# Nanobody candidates against ferrous iron transport protein A

The surface covered by the nanobody is a mostly greasy patch on strands of the target, with a few charged residues at its margins and a helical edge beside it. It belongs to ferrous iron transport protein A from a Clostridiales bacterium. Nothing here was tested at the bench: the structures are computed, and every effect on binding is a model's prediction.

Target sequence: MPLTLMKPGETHVIRRISGPPDLRQRLGELGFVSGSDVTVVGGLGGDLILLVKGSRIALGQGMARHIHV

Starting nanobody, the first baseline: DVQLVESGGGSVQAGGSLRLSCAASGRLSSLRSMAWFRQAPGKEREFVVAIRLSDGSTSYADSVKGRFTISVDNAKDTVYLQMNSLKPEDTAVYYCAALVGSDPFGPLTIYWGLGTQVTVSS

Structure prediction before any mutation:
């Protein structure tokens, strides 16, 4: 399921990253890879604030929609 | 850069009301959303509410739905949080946040305010 459908406060394991190869590479460089934990801190309209390895990272909806848990 | 200044915090008894304000200044051309978060002592900072400035759409945490209302001024640089039916568990430092960025396919920048204390006594 896309991470954009999850409630704030929930921790999930990333199952898959979708999208064009360059977008997938950019997400991987930020730490979003299969098997990594991600917590939804908050969001609106598909834009997300995420906690990954202790850091808060905000992603625009075009990026965030490609993270599947 | 974006600067955020919160105000309106204070102490009230349970069942009372407070209204918080957050004024944004600086480079606001790519300001997408404003939000309120809160952090109680010893707990993680948690999402309360957000508003998208382009269309006024909102998202509320379940714990505050029906009690809290976010709004924005006509200039879209100040947001307000009306907090009604306050409970002791609402006690926290409330932080304003701004999400800034023009690229929906990239990371966004988060700016945080310094916070304003809200204390609800029983």
């Amino acid at each position: 399921m896309p991470l954009t459908l999850m409630k704030p406060g929930e921790t999930h394991v990333i199952r898959r990253i979708s999208g064009p190869p360059d977008l997938r590479q950019r997400l991987g460089e930020l730490g979003f890879v299969s098997g990594s934990d991600v917590t939804v801190v908050g969001g609106l309209g598909g834009d997300l604030i995420l906690l990954v390895k202790g850091s808060r990272i905000a992603l625009g909806q075009g990026m965030a929609r490609h993270i599947h848990v | 850069d974006v600067q955020l200044v919160e105000s309106g915090g204070g102490s009230v008894q349970a069942g009372g009301s407070l209204r918080l304000s957050c004024a944004a200044s600086g480079r606001l051309s790519s300001l997408r959303s404003m939000a309120w978060f809160r952090q109680a002592p010893g707990k993680e900072r948690e999402f309360v509410v957000a508003i998208r400035l382009s269309d006024g759409s909102t998202s509320y945490a379940d714990s505050v739905k029906g009690r809290f209302t976010i709004s924005v001024d006509n200039a879209k640089d100040t947001v307000y949080l009306q907090m009604n039916s306050l409970k002791p568990e609402d006690t926290a430092v409330y932080y304003c946040a701004a999400l800034v960025g023009s690229d929906p396919f990239g990371p966004l920048t988060i700016y945080w305010g310094l916070g304003t204390q809200v204390t609800v006594s029983s």

Residues are numbered sequentially along each chain. On the target, Val41, Leu44, Ile49 and Ala58 formed the greasy centre, Asp47 and Arg56 carried charge, and Gly62 and Met63 lay on the helical edge. The starting nanobody placed Arg32 (CDR1) against Asp47 in a salt bridge and Leu99 (CDR3) on Ile49. Further along CDR3, Leu108 packed on Asp47, Ala58, Leu59 and Gly60.

## Candidate 1: F105G

The mutation was at Phe105 in CDR3, whose ring packed on the target's Gly62 while its backbone hydrogen-bonded to Arg26. Binding affinity following F105G was predicted to be lower, so the baseline stayed. Gly105 made only light contact with Gly62 and Met63, and the backbone pairing of neighbouring Pro104 with those residues was lost. Glycine has no side chain to replace the ring's nonpolar contact, a likely reason for the drop.

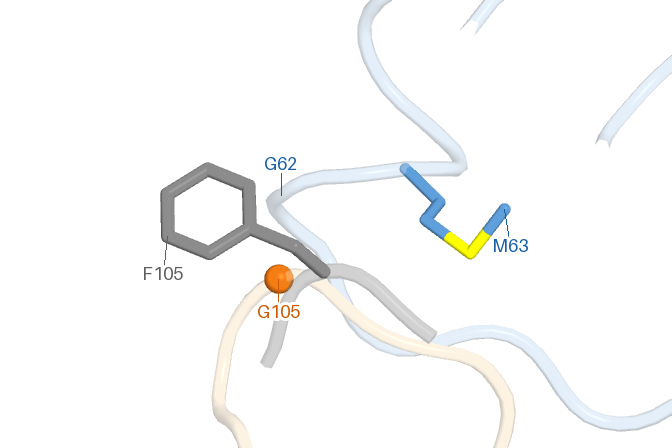
Close-up of F105G, with the old side chain in gray, the new one in orange and the target's Gly62 and Met63 in blue. Only one of the repeated predictions is pictured each time, with dashes for its possible hydrogen bonds; the text follows the consensus of the predictions, so the two can differ.

## Candidate 2: T58K

Thr58, in CDR2, touched the target's Leu44 only lightly. As for T58K, the nanobody was expected to bind about as well as before, and the baseline was kept. Lys58 also made just a light contact with Leu44. With so little contact on either side of the change, the added positive charge probably had little to act on.

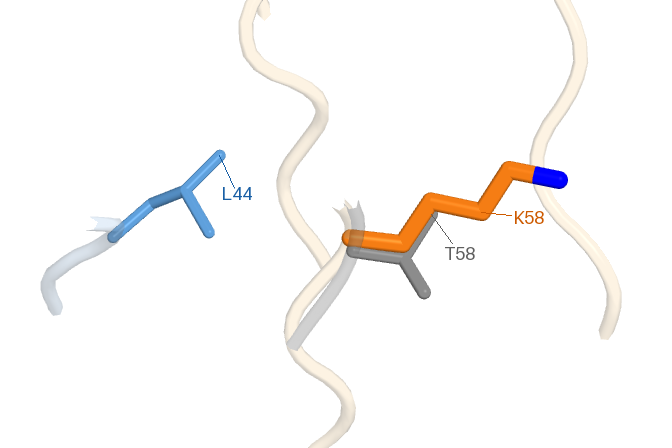
Close-up of T58K beside the target's Leu44.

## Candidate 3: S33F, T58K, L99F

Three mutations came together. Ser33 (CDR1) and Thr58 (CDR2) each brushed Leu44, while Leu99 (CDR3) packed on Ile49. Binding to the target with all three in place was predicted to improve, and this candidate became the baseline.

Phe33 packed on Leu44, Asp47 and Ile49, and Phe99 reached both Ile49 and Ala58. Lys58 still made only light contact. Larger nonpolar side chains on a greasy surface plausibly helped. T58K had been neutral alone, but the shares of S33F and L99F cannot be separated.

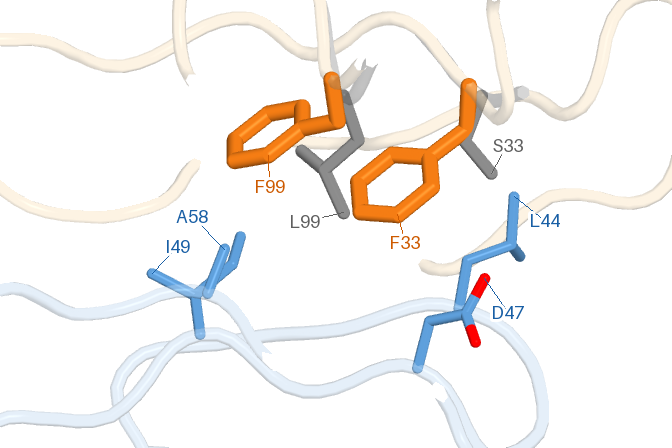
Close-up of S33F and L99F with the target's Leu44, Asp47, Ile49 and Ala58.

## Candidate 4: S57I

Ser57, in CDR2, lay lightly against Leu44. The S57I variant was scored against the new baseline, and its predicted binding was judged worse; it was not carried forward. Ile57 did pack on Leu44, but Ala50 lost its packing there. Arg52 lost both its salt bridge with Asp47 and its side chain's hydrogen bond to the backbone of Leu44. The extra greasy contact probably did not repay those polar losses.

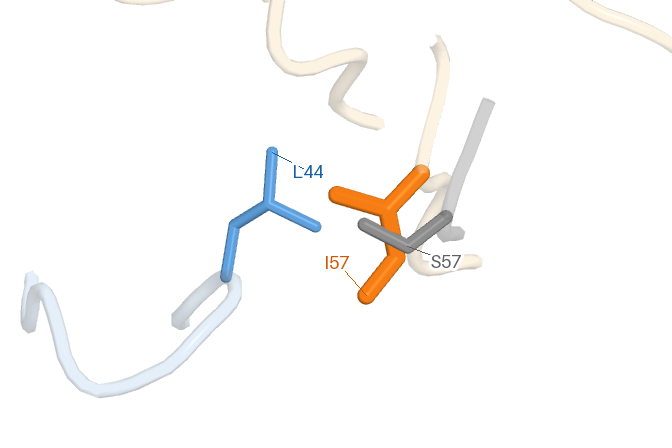
Close-up of S57I beside the target's Leu44.

## Candidate 5: P107W

Pro107, in CDR3, packed on Met63 at the target's helical edge. Binding affinity following P107W was predicted to be much lower, leaving the baseline as it was. Yet Trp107 packed on Arg26, Leu30, Leu59 and Met63, and Glu44 in the framework gained a salt bridge with Arg56. The contacts alone do not explain the result; the sheer bulk of tryptophan may carry a cost that they do not show.

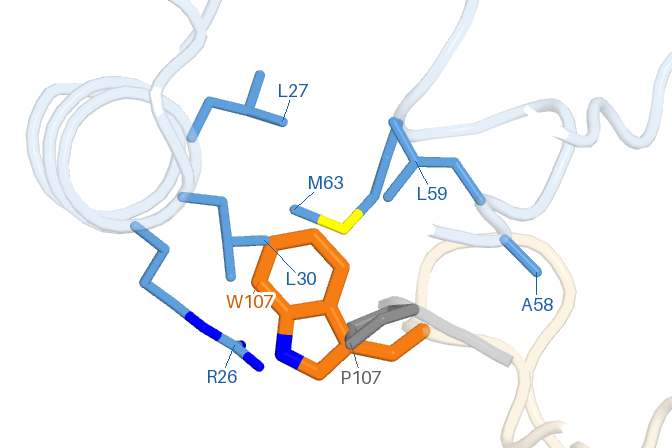
Close-up of P107W with the target's Arg26, Leu27, Leu30, Ala58, Leu59 and Met63.

## Candidate 6: F33M, S59E, L108I

This candidate changed three contact residues. Phe33 packed on Leu44, Asp47 and Ile49. The side chain of Ser59 (CDR2) hydrogen-bonded to the backbone of Gly43. Leu108 packed on Asp47, Ala58, Leu59 and Gly60, and paired with Ala58 through its backbone.

As for F33M, S59E and L108I together, the nanobody was expected to bind far worse, and the baseline held. The model could not place the altered interface with confidence, so no new contacts can be read. Nor can the loss be assigned to any one mutation.

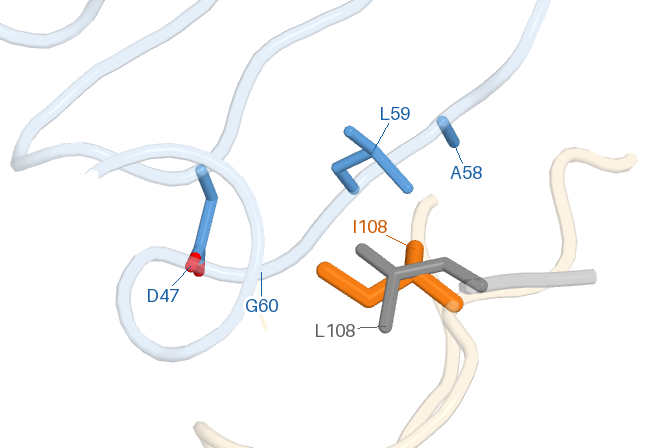
Close-up of L108I with the target's Asp47, Ala58, Leu59 and Gly60.

## Candidate 7: S59H

Here Ser59 was changed alone, putting its hydrogen bond to the Gly43 backbone at stake. Binding to the target after S59H was predicted to be far weaker, and the mutation was dropped. His59 only grazed Gly43 and Leu44, without the hydrogen bond. Histidine is polar too, but much larger than serine, so size is a likely part of the problem.

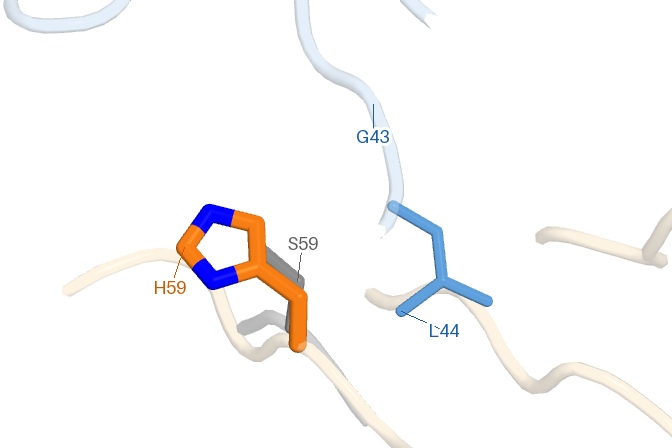
Close-up of S59H with the target's Gly43 and Leu44.

## Candidate 8: S59Y

The same serine was replaced by tyrosine, which keeps a hydroxyl but sets it at the end of a large ring. The S59Y variant was compared with the baseline, and its predicted binding was judged far worse; the baseline did not change. No reliable placement emerged for Tyr59, so its contacts remain unknown. Its bulk may again be the difficulty, since a hydroxyl was still available.

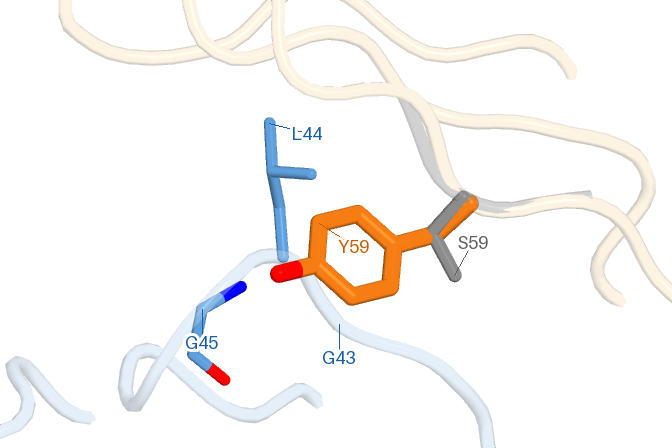
Close-up of S59Y laid onto the earlier design's pose, with the target's Gly43, Leu44 and Gly45.

## Candidate 9: S59L

Leucine at position 59 offered a nonpolar side chain in place of serine's hydroxyl. Binding affinity following S59L was predicted to be much lower, and Ser59 was retained. The model again gave no trustworthy position for the new residue. Leucine is larger than serine and cannot make its side-chain hydrogen bond to Gly43, and either difference could contribute.

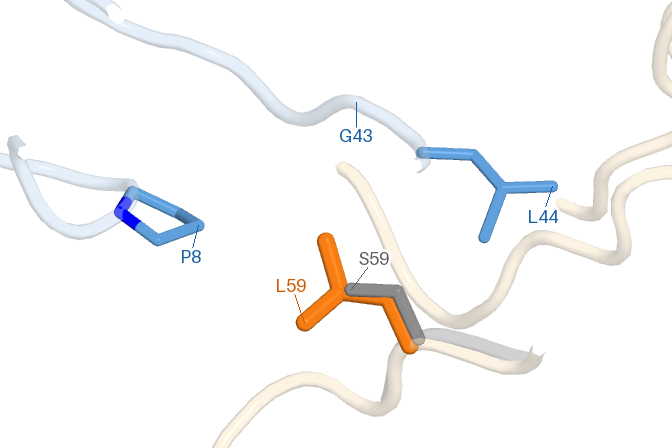
Close-up of S59L laid onto the earlier design's pose, with the target's Pro8, Gly43 and Leu44.

## Candidate 10: I51E, S57Y, L108F

Ile51 and Ser57, both in CDR2, touched Leu44 lightly; Leu108 held its broad contact around Ala58. As for I51E, S57Y and L108F combined, the nanobody was expected to bind worse, so none was carried forward.

Glu51 still only skimmed Leu44, while Tyr57 packed on it. Phe108 kept its backbone pairing with Ala58 but no longer packed on Asp47. Phe33 also lost its packing on Asp47, and the backbone pairing of Gly106 with Gly60 disappeared. These losses may have mattered, but the three mutations cannot be told apart.

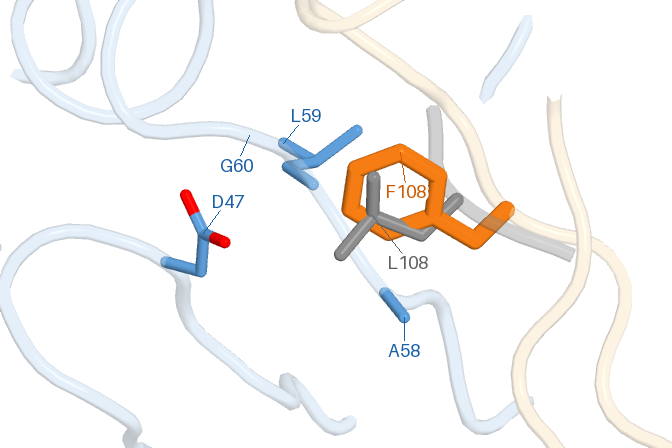
Close-up of L108F with the target's Asp47, Ala58, Leu59 and Gly60.

## Candidate 11: P107A

Position 107 was revisited with a small side chain in place of the proline that packed on Met63. Binding to the target after P107A was predicted to be far weaker, and Pro107 stayed. Ala107 made only light contacts with Leu30, Ala58, Leu59 and Met63. Phe105 moved from Gly62 onto Asp22, Leu23 and Arg26, which did not rescue the candidate. Alanine probably offers too little nonpolar surface here.

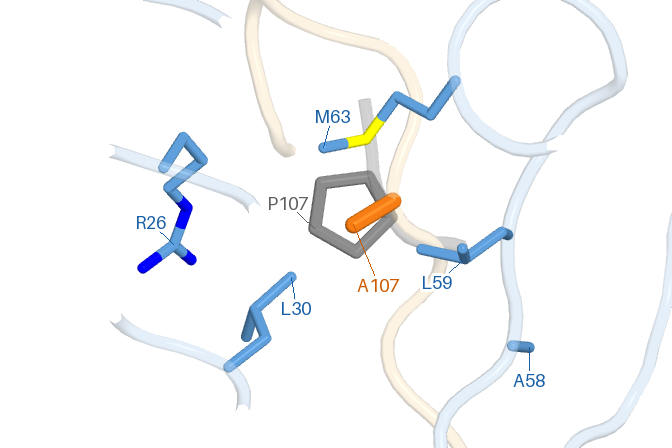
Close-up of P107A with the target's Arg26, Leu30, Ala58, Leu59 and Met63.

## Candidate 12: P107L

Leucine was tried at the same place, again replacing the contact between Pro107 and Met63. The P107L variant was scored against the baseline, and its predicted binding was judged better; it became the new baseline. Leu107 itself touched its surroundings lightly, including Leu30 and Met63. Nearby, Asp103 gained a salt bridge with Arg26, and Phe105 packed on Asp22 and Leu23, although Pro104 lost its backbone pairing with Gly62. A medium-sized nonpolar side chain may suit this position better than alanine or tryptophan.

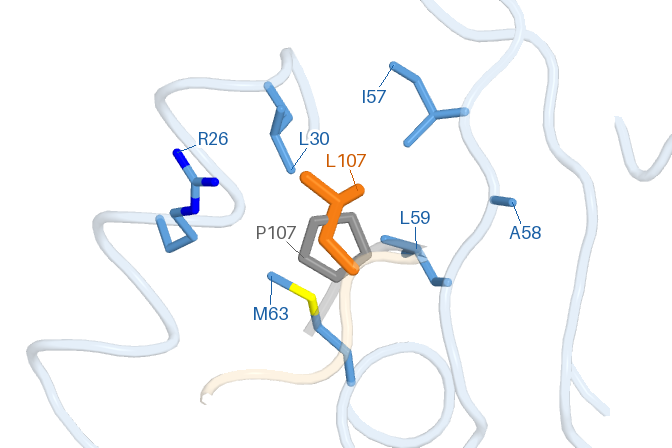
Close-up of P107L with the target's Arg26, Leu30, Ile57, Ala58, Leu59 and Met63.

## Candidate 13: G101P

Gly101, in CDR3, had no lasting contact with the target. Binding affinity following G101P was predicted to be higher, and the mutation joined the baseline. Pro101 made no lasting contact either, so the interface does not explain the gain. Proline is more rigid than glycine and may steady the loop, though that remains a guess.

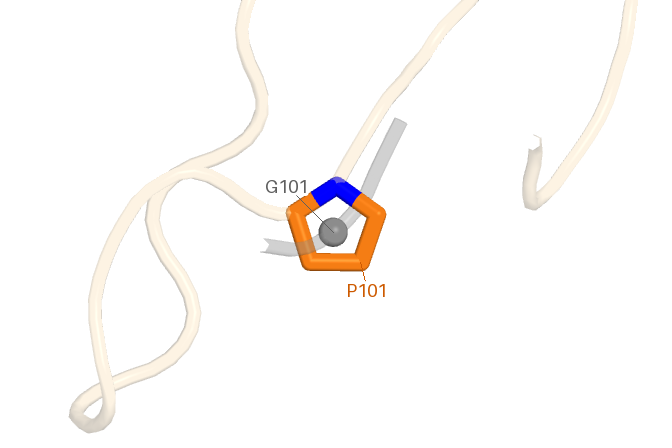
Close-up of G101P, with no target residue near enough to be drawn.

## Candidate 14: P104E

In the current baseline, Pro104 no longer held a stable contact with the target. As for P104E, the nanobody was expected to bind about as well as before, and Pro104 was kept. Glu104 found no steady partner, so its negative charge probably had little influence.

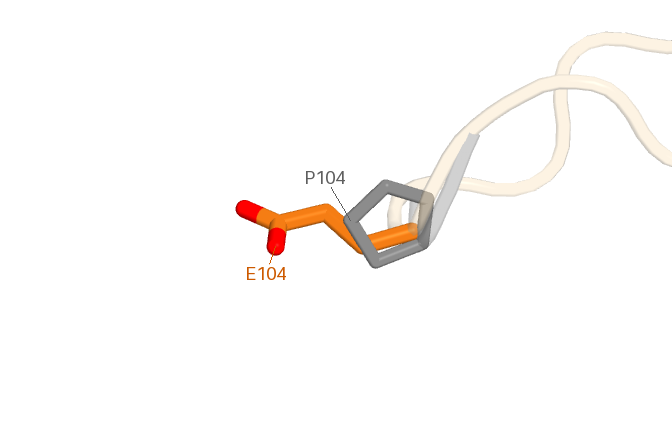
Close-up of P104E, with no target residue near enough to be drawn.

## Candidate 15: F99Y

Phe99 packed on Ile49 and Ala58, and tyrosine would add one hydroxyl to its ring. Binding to the target after F99Y was predicted to be far weaker, so Phe99 remained. Tyr99 kept both packing contacts, and the backbone of Arg45 gained a hydrogen bond to Arg56. The likely fault is the polar hydroxyl in greasy surroundings, where no new hydrogen bond appeared for it.

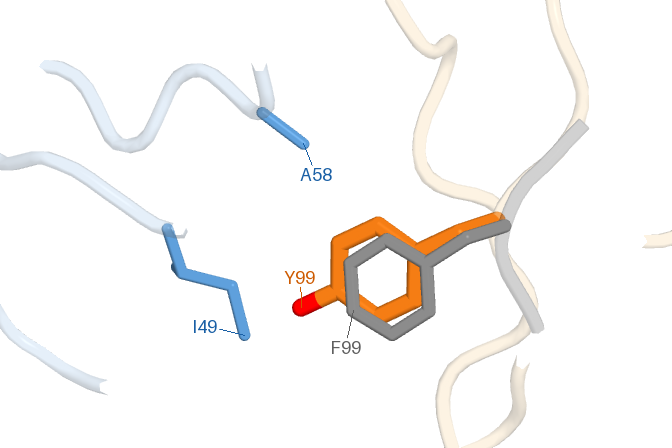
Close-up of F99Y with the target's Ile49 and Ala58.

## Candidate 16: D103W, G106Y, L107Y

Three CDR3 residues changed at once. Asp103 formed the salt bridge with Arg26, Gly106 paired with Gly60 through its backbone, and Leu107 packed on Leu30. The triple variant was compared with the baseline, and its predicted binding was judged far worse; the baseline was unchanged.

Trp103 had no stable contact, so the salt bridge was gone. Tyr106 kept the backbone pairing and packed on Met63, while Tyr107 packed on and hydrogen-bonded to Arg26. Phe105 lost Asp22 and Leu23. Losing the charge pair may have hurt, but the mutations were not separated.

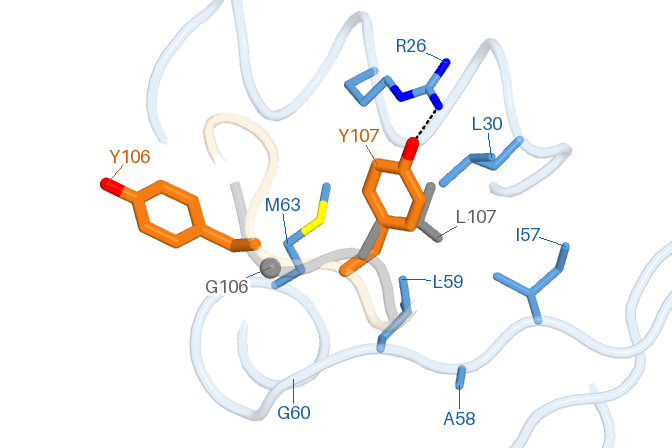
Close-up of G106Y and L107Y with the target's Arg26, Leu30, Ile57, Ala58, Leu59, Gly60 and Met63.

## Candidate 17: F105Q

Phe105 now packed on Asp22, Leu23, Arg26 and Met63. Binding affinity following F105Q was predicted to be lower, and the mutation was not adopted. Gln105 touched the same area only lightly, and the salt bridge between Asp103 and Arg26 was lost. A polar, non-aromatic side chain probably replaces the ring's packing poorly.

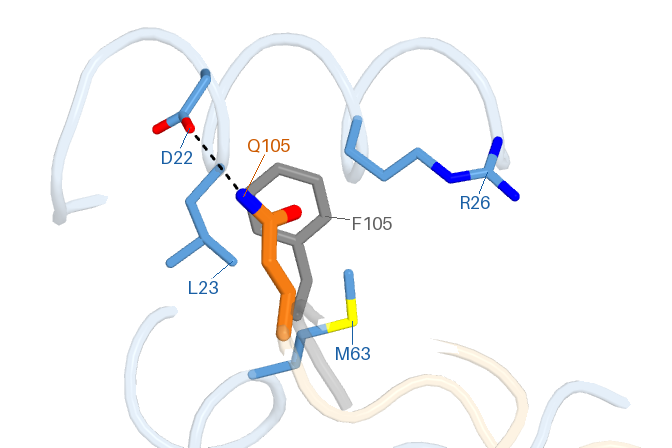
Close-up of F105Q with the target's Asp22, Leu23, Arg26 and Met63.

## The best design

The best candidate was the baseline carrying S33F, T58K, L99F, G101P and P107L, predicted to bind far better than the starting nanobody.

Final nanobody: DVQLVESGGGSVQAGGSLRLSCAASGRLSSLRFMAWFRQAPGKEREFVVAIRLSDGSKSYADSVKGRFTISVDNAKDTVYLQMNSLKPEDTAVYYCAAFVPSDPFGLLTIYWGLGTQVTVSS

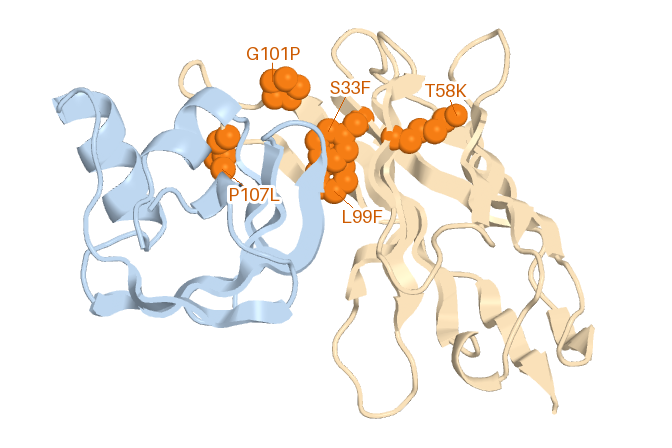
The whole final complex, with the target in pale blue, the nanobody in pale orange and the side chains that differ from the start as orange spheres.

## What this target wants from a binder

The predictions favor large nonpolar side chains over the target's greasy centre. Phe33 and Phe99 cover Leu44, Ile49 and Ala58; they arrived together, so their separate value is unknown, but the hydroxyl of F99Y was costly. Phe105 serves the helical edge, where both glycine and glutamine were predicted to be worse.

Size matters as much as greasiness. Leucine was the best residue tried at 107, ahead of proline, with alanine and tryptophan far behind. Position 59 favors small, polar serine, which hydrogen-bonds to the Gly43 backbone; histidine, tyrosine and leucine all failed badly there in the model. Ser57 is also best left alone, since isoleucine cost Arg52 its contacts with Asp47 and Leu44.

Charge belongs opposite its partner: Arg32 and Arg52 face Asp47, and Asp103 faces Arg26. These pairings look worth keeping, though none was tested by a single mutation. Leu108 also merits caution, because its replacements lost only in combinations.

Positions 58 and 104 tolerated change, while G101P helped without touching the target. More contact was no guarantee of better predicted binding, as P107W showed.